The target is a dinitrogenase iron-molybdenum cofactor biosynthesis domain-containing protein, or possibly one domain of it: MRKKIAVPVDESGILDGHFGHCKYFALLDVEKTTIVNEERVTPPPHEPGVLPKWLAENGVTDVLAGGMGHKAIQIFTYNNVNVFVGAPQLSASELAQGFLNDTIEFSANYCDH

The starting binder is an antibody Fv: VH: QVQLKQSDAELVKPGASVKISCKASGYGYRRYYMHWVKQKPEQGLDWIGYILMFNGKTKYNEKFKDKVTLTADKSSSTASMHLNSLTSEDSAVYFCKRQFNFIDYWGQGTTLTVSS VL: DILMTQSHKFMSTSVGDRVSITCKASQDIENLVAWYQQKPGRSPKVLIYSAKFRHTGVPDRFTGSGSGTDFTLTISNVQSEDLTDYFCQQQYSLPLTFGVGTKLELK

In silico complex, binder last:
Amino acid sequence: MRKKIAVPVDESGILDGHFGHCKYFALLDVEKTTIVNEERVTPPPHEPGVLPKWLAENGVTDVLAGGMGHKAIQIFTYNNVNVFVGAPQLSASELAQGFLNDTIEFSANYCDH
Amino acid sequence: QVQLKQSDAELVKPGASVKISCKASGYGYRRYYMHWVKQKPEQGLDWIGYILMFNGKTKYNEKFKDKVTLTADKSSSTASMHLNSLTSEDSAVYFCKRQFNFIDYWGQGTTLTVSS
Amino acid sequence: DILMTQSHKFMSTSVGDRVSITCKASQDIENLVAWYQQKPGRSPKVLIYSAKFRHTGVPDRFTGSGSGTDFTLTISNVQSEDLTDYFCQQQYSLPLTFGVGTKLELK
């Protein structure tokens, strides 16, 4: 299965815990379980609902984030983008590889009241 | 694309125990919740609880806490619900439901009949 | 526990009509409600999540609205296959709870 994984990152390429205010996104192209490309992109200005749609338009299939509110997850869901939260503070490639190898645990979703 | 296959209908005696299984296929991720829901004929739906497939963490509706145990085998993508000390009040259709983000998929249901 | 109330257990309609099914939560649940369709002998099927978002493959004639405590599922241009059961579910807090359902019948 082909995937495009998005990770919000800081200037050093490490996961930024602030999905809505990160400086960059790392976009990683995946074939089966192999990362075949990685690029860093600057998101558009941060406005409600803009980031999820923009990422979907860039072909993103999966987002790995530290945290994310249910309103953003609702928009990602509508655009057929899978969201995984609770990602540890690692580089985008380390996170993506751990995600693909099923070795990194992600936190419970918005429904955990 | 995602399919949930539940174990066959069960006819059991009061006081017995039963295990109902639910196997997910079609998509390989194990980072979803498997919920269980009870439906009696011509009645509403009762949420039983969930298990997080990746790590086996559970949450139970308090009204089922002493009746139900949820388990998961992530290597086979199979969740199981164990019901103990069965009575006629446990006769129902039981559904598993895979939930990830705001999307869910339901199993076909397993009819449990508890009869003396 | 959050009570989900569907005030009409039965509603009569005709093919081609517009019908609205309501659901009221016992407290503010933001937009965290889903709508399900269930045909006899079948499992539920999600139509709407988060009050207004259609699940993939759900026809445009199904629309959801509302927030807070009052929610509505509207079916425009009712089709014969739509004459079945509909219920809401809150996803705001555990235990998750369902409305008892509304059966849509032929007038």

The site runs from a helix carrying His70, Ile73, Gln74 and Thr77, across the Asn82–Phe84 strand, to the loop that ends the target. The light chain mostly faces the helix, heavy CDR-H3 spans helix and strand, and CDR-H1 and CDR-H2 reach the loop.

Binder residues are marked heavy or light and numbered sequentially along each chain; unmarked residues are the target's. All structures and binding changes here are computed predictions, not observations. Each variant is built on and compared with the incumbent, the best design so far.

With heavy Asn101→Asp in CDR-H3, computed binding goes down sharply. The asparagine lies against Ile73 and Val83 and hydrogen-bonds to the Val83 backbone, whereas the variant cannot be placed reliably. Aspartate has no side-chain hydrogen to donate, and its charge probably sits badly beside these nonpolar residues.

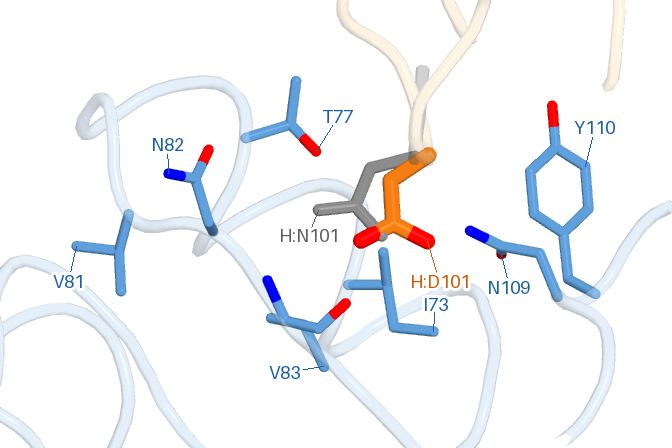
Heavy Asn101→Asp, overlaid on the earlier pose near Ile73 and Val83, with the old side chain gray, the new one orange and target residues blue. Dashes in these pictures mark polar contacts in a single prediction; only those that persist from model to model count as bonds in the text.

Next door, heavy Phe100→Tyr is predicted to bind far more weakly. The phenylalanine rests on Asn82 and Phe84; with tyrosine, the binding mode becomes uncertain. There may be no room or partner for the added hydroxyl.

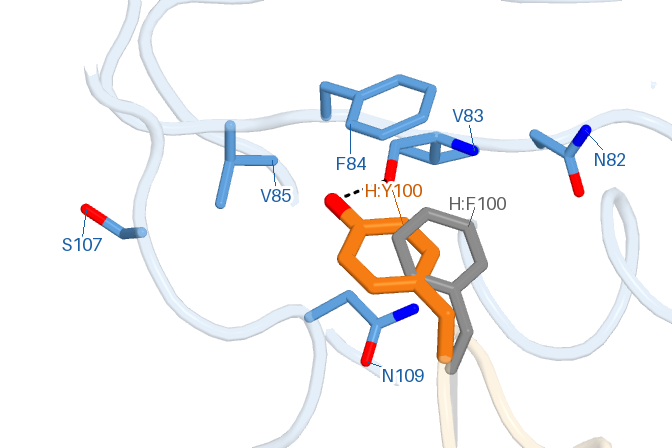
Heavy Phe100→Tyr beside Asn82, Val83 and Phe84.

Light Ser50→Asp, in CDR-L2, is expected to be a much weaker binder. The serine nestles against Gln74 and hydrogen-bonds to it, and no dependable complex emerges without it. A larger, charged group may not fit so close to the helix.

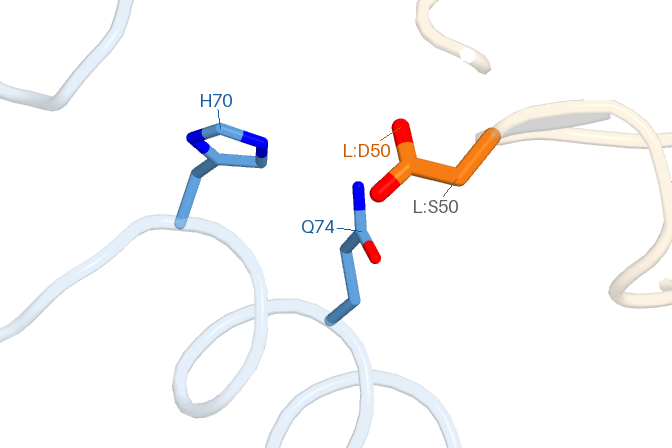
Light Ser50→Asp, overlaid on the earlier pose by His70 and Gln74.

Pairing heavy Leu52→Asp in CDR-H2 with light Asn31→Asp in CDR-L1 makes computed binding go up. Heavy position 52 has no lasting target contact before or after. Light Asp31 keeps the hydrogen bond to Gln74 and adds a salt bridge to Lys71. That charge pairing is a plausible explanation, though neither edit is tested alone. Both enter the incumbent.

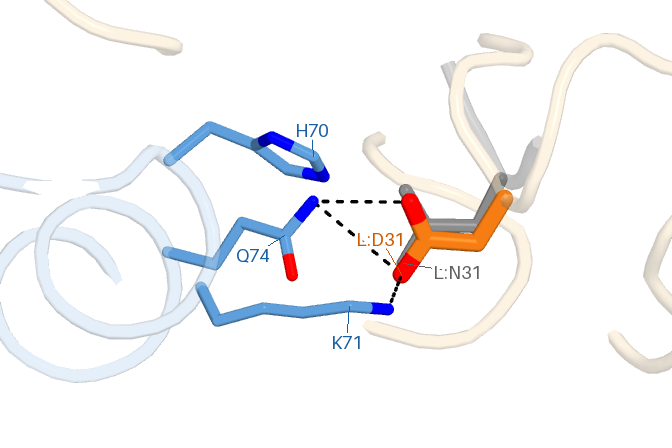
Light Asn31→Asp with His70, Lys71 and Gln74.

The framework edit light Tyr49→Trp gives higher predicted affinity. Tyrosine touches Thr77 and hydrogen-bonds to the Tyr78 backbone. Tryptophan gives up that bond but spreads over Gln74, Thr77 and Tyr78, suggesting that broad coverage is worth more on this helix face. The edit is kept.

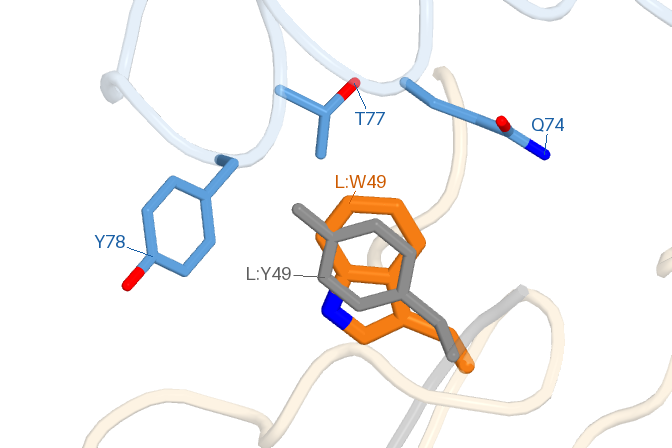
Light Tyr49→Trp against Gln74, Thr77 and Tyr78.

Back in CDR-H3, heavy Phe102→Asn leaves predicted affinity far lower. The ring covers Ile73, Gln74 and Thr77, and a small polar amide probably cannot replace that surface. The variant's placement is too uncertain to read contacts from.

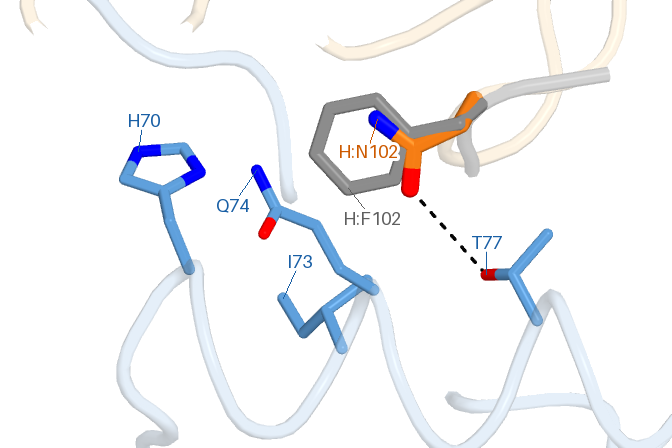
Heavy Phe102→Asn near Ile73, Gln74 and Thr77.

A variant with light Leu32→Thr in CDR-L1 and light Ser93→Arg in CDR-L3 is predicted to bind more weakly. Leucine leans on His70, which the shorter threonine only grazes, and the hydrogen bond from light Glu30 to His70 disappears. The arginine, like the serine it replaces, merely brushes His113. A looser hold on His70 may be the cost, but the edits are not separated.

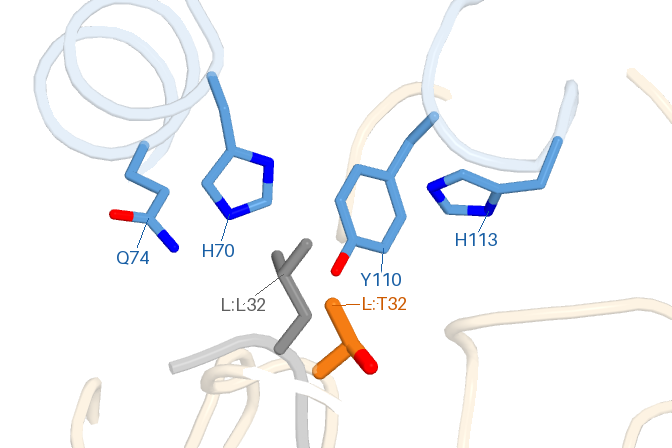
Light Leu32→Thr with His70, Gln74, Tyr110 and His113.

When heavy Phe102→Tyr joins light Asp31→Tyr, computed binding goes down steeply. The incumbent uses these positions to cover Ile73, Gln74 and Thr77 and to pair with Lys71; the variant has no trustworthy arrangement. A neutral tyrosine cannot form the salt bridge, though either edit could be responsible.

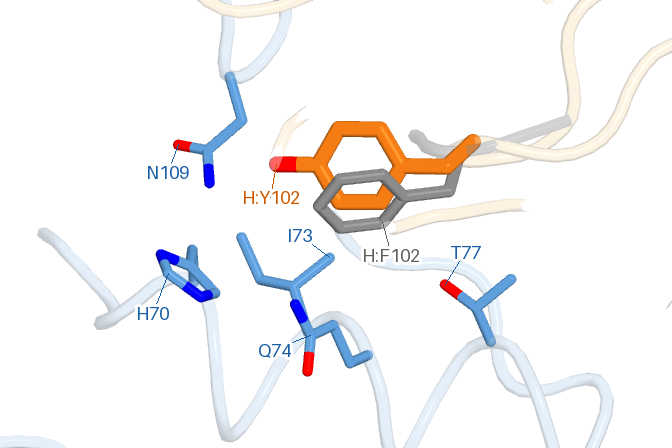
Heavy Phe102→Tyr near His70, Ile73, Gln74 and Thr77.

Heavy Gln99→Glu, in CDR-H3, is expected to be a stronger binder. Glutamine hardly reaches Tyr110, while glutamate lies against it and forms a hydrogen bond, a natural role for a carboxylate near a tyrosine hydroxyl. Heavy His35 and heavy Tyr50 also close in on Tyr110, so the edit seems to help seat that ring. This becomes the incumbent.

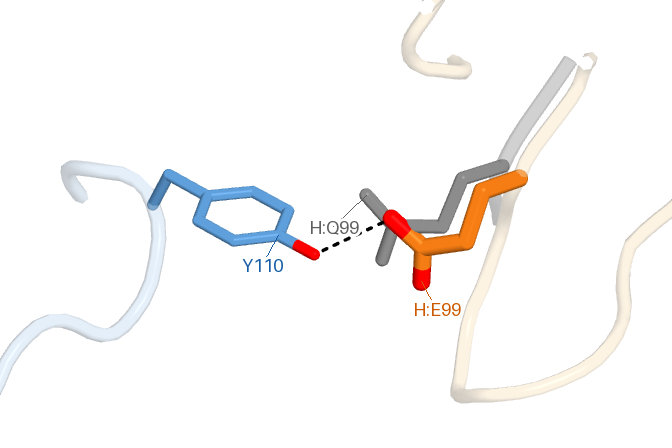
Heavy Gln99→Glu beside Tyr110.

Combining heavy Arg30→Ser in CDR-H1 with heavy Phe100→Leu leaves predicted affinity about the same. The arginine only skims Asp102 in the incumbent, whereas serine hydrogen-bonds to it through both side chain and backbone. Leucine keeps the Phe84 contact but loses Asn82. Gains and losses may cancel, and the incumbent stays.

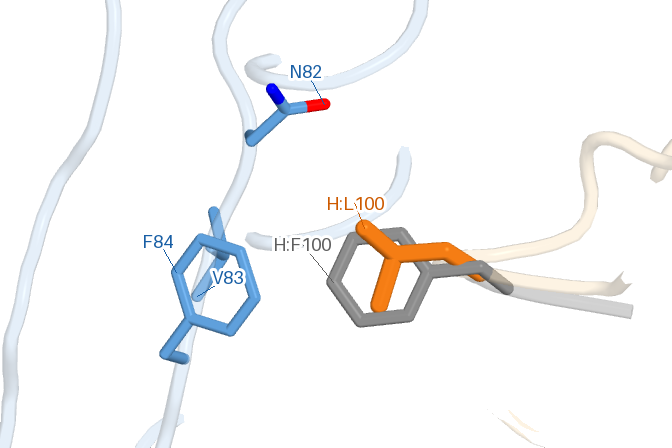
Heavy Phe100→Leu with Asn82, Val83 and Phe84.

With heavy Phe100→Lys, heavy Asn101→Gln and heavy Phe102→Tyr together in CDR-H3, predicted affinity is lower. Lysine keeps Phe84 and bonds to the Val83 backbone, and glutamine extends its hydrogen bonding to the Val81 backbone. However, the lysine loses Asn82 and the tyrosine loses Ile73. New polar contacts apparently fail to repay the lost packing, though no single edit can be blamed.

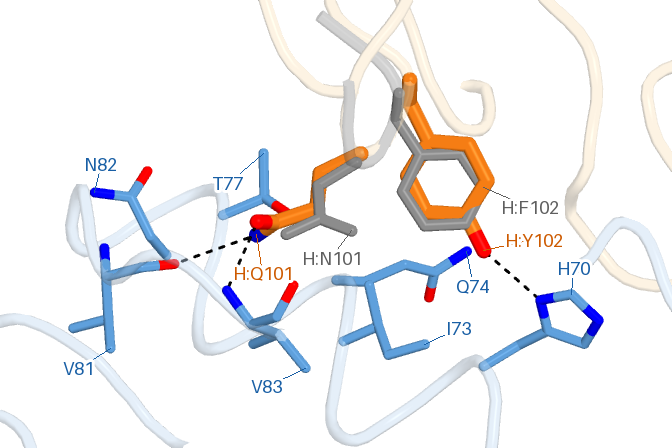
Heavy Asn101→Gln and heavy Phe102→Tyr near Ile73, Gln74, Thr77 and Val83.

The variant carrying heavy Arg30→Ser, heavy Arg31→Tyr and heavy Phe100→Leu is predicted to bind more tightly. The serine and leucine behave as before, and since that pair was neutral, the gain points to heavy Tyr31, at least in their company. The arginine it replaces in CDR-H1 lies among Phe84, Phe99 and Phe106, with a salt bridge to Asp102 and a hydrogen bond to the Ile104 backbone.

Tyrosine gives up the salt bridge, keeps those aromatic neighbours and bonds to the backbone of Phe99, Thr103 and Ile104. A ring with a polar tip appears well suited to an aromatic pocket edged with backbone groups. All three edits are carried forward.

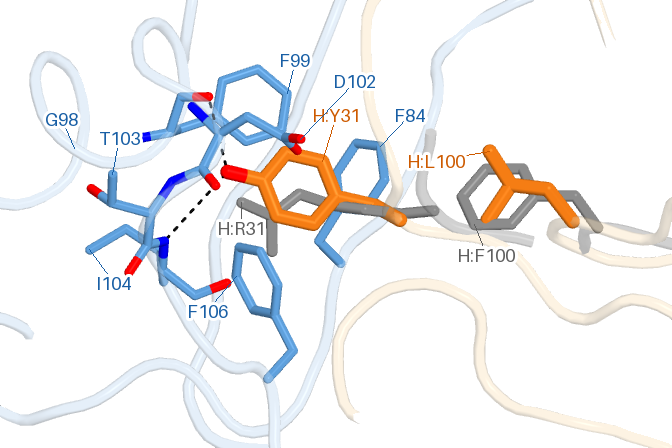
Heavy Arg31→Tyr and heavy Phe100→Leu among Phe84, Phe99, Ile104 and Phe106.

In CDR-L1, light Glu30→Thr is expected to be a far weaker binder. Glutamate hydrogen-bonds to His70, while threonine, probably too short, makes no sustained contact. Heavy Asn101 also loses contacts with Thr77 and Val83, so the disturbance seems to spread across the interface.

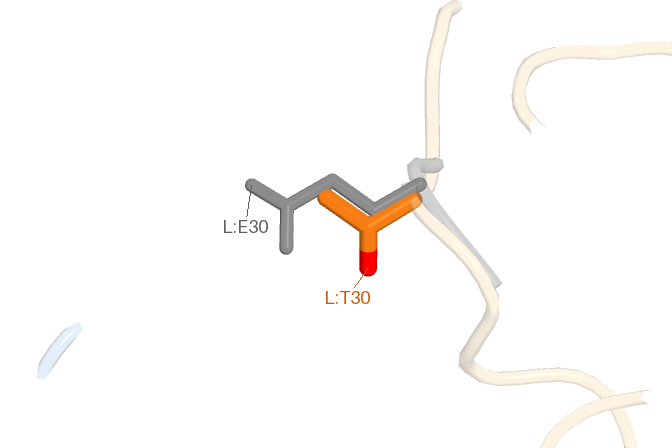
Light Glu30→Thr, with the old binder overlaid on the new pose and no target residue near enough to draw.

For light Glu30→Pro, computed binding goes down. The His70 bond is again lost, and the binder shifts on the target. Both replacements fit the idea that this position needs a long polar side chain, though the contacts do not explain why proline costs less.

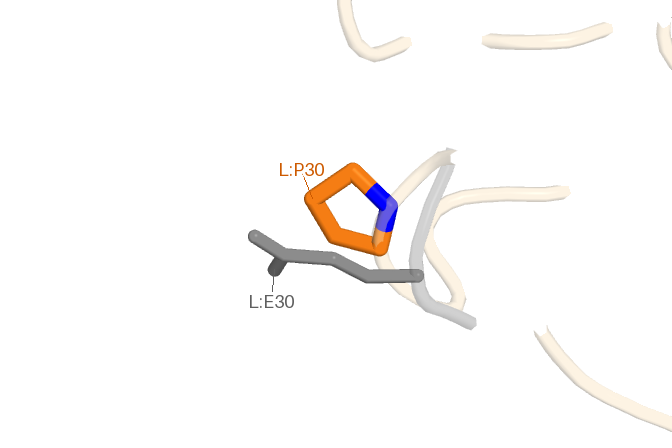
Light Glu30→Pro, with the old binder overlaid on the new pose and no target residue within drawing range.

Light Tyr92→Arg, in CDR-L3, is predicted to bind more weakly. Tyrosine rests against His113 and bonds to it through its own backbone, whereas arginine only glances off Cys111. A new salt bridge between heavy Lys59 and Asp112 does not appear to make up for releasing the target's last residue.

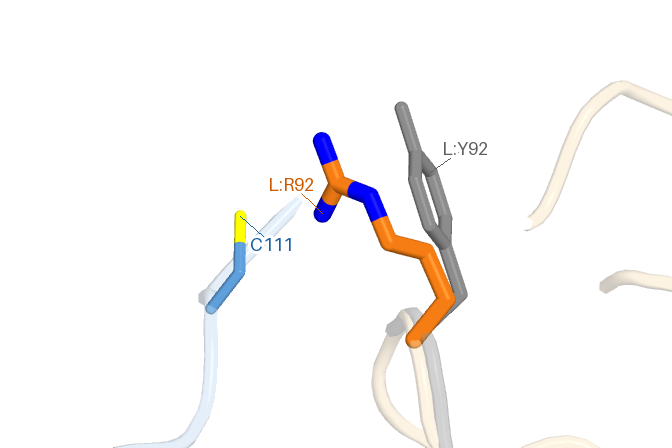
Light Tyr92→Arg near Cys111, with the old binder overlaid on the new pose.

With heavy Phe54→Tyr in CDR-H2, computed binding is essentially unchanged. Both rings lie along Thr103, Ile104 and Glu105, and tyrosine adds hydrogen bonds to the Thr103 and Ile104 backbone. These may simply replace bonds to water. The incumbent stands.

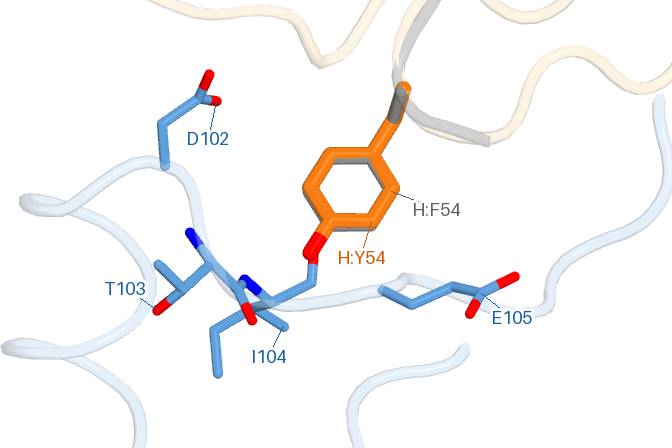
Heavy Phe54→Tyr alongside Thr103, Ile104 and Glu105.

The best design overall therefore carries heavy Arg30→Ser, Arg31→Tyr, Leu52→Asp, Gln99→Glu and Phe100→Leu, plus light Asn31→Asp and Tyr49→Trp. Its interface is modelled with confidence, and its predicted affinity is far higher than that of the starting antibody.

Its sequence is: VH: QVQLKQSDAELVKPGASVKISCKASGYGYSYYYMHWVKQKPEQGLDWIGYIDMFNGKTKYNEKFKDKVTLTADKSSSTASMHLNSLTSEDSAVYFCKRELNFIDYWGQGTTLTVSS VL: DILMTQSHKFMSTSVGDRVSITCKASQDIEDLVAWYQQKPGRSPKVLIWSAKFRHTGVPDRFTGSGSGTDFTLTISNVQSEDLTDYFCQQQYSLPLTFGVGTKLELK

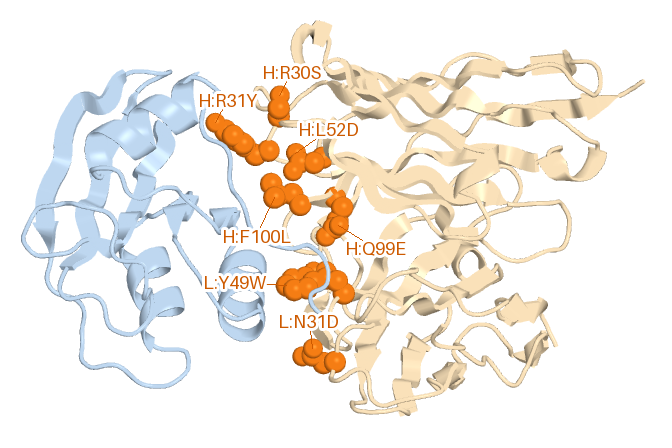
The final complex, with the target pale blue, the binder pale orange and side chains that differ from the start as orange spheres.

Along the target's helix, the predictions favor broad rings: tryptophan at light 49 over Gln74, Thr77 and Tyr78, and phenylalanine at heavy 102 against Ile73 and Gln74. Around them they favor glutamate at light 30 for His70 and a small serine at light 50 for Gln74. With less certainty, they also favor aspartate at light 31 for Lys71 and leucine at light 32 beside His70.

On the strand and final loop, they favor neutral asparagine at heavy 101 for the Val83 backbone, phenylalanine or leucine at heavy 100 against Phe84, and tyrosine at heavy 31 in the aromatic pocket. Glutamate at heavy 99 suits Tyr110, tyrosine at light 92 suits His113, and heavy 54 accepts phenylalanine or tyrosine.

The edits to avoid are aspartate at heavy 101 or light 50, tyrosine at heavy 100, asparagine at heavy 102, arginine at light 92, and anything that gives up the His70 hydrogen bond. Negative charge appears to pay where a partner is within reach, and extra hydrogen bonds alone do not guarantee higher predicted affinity.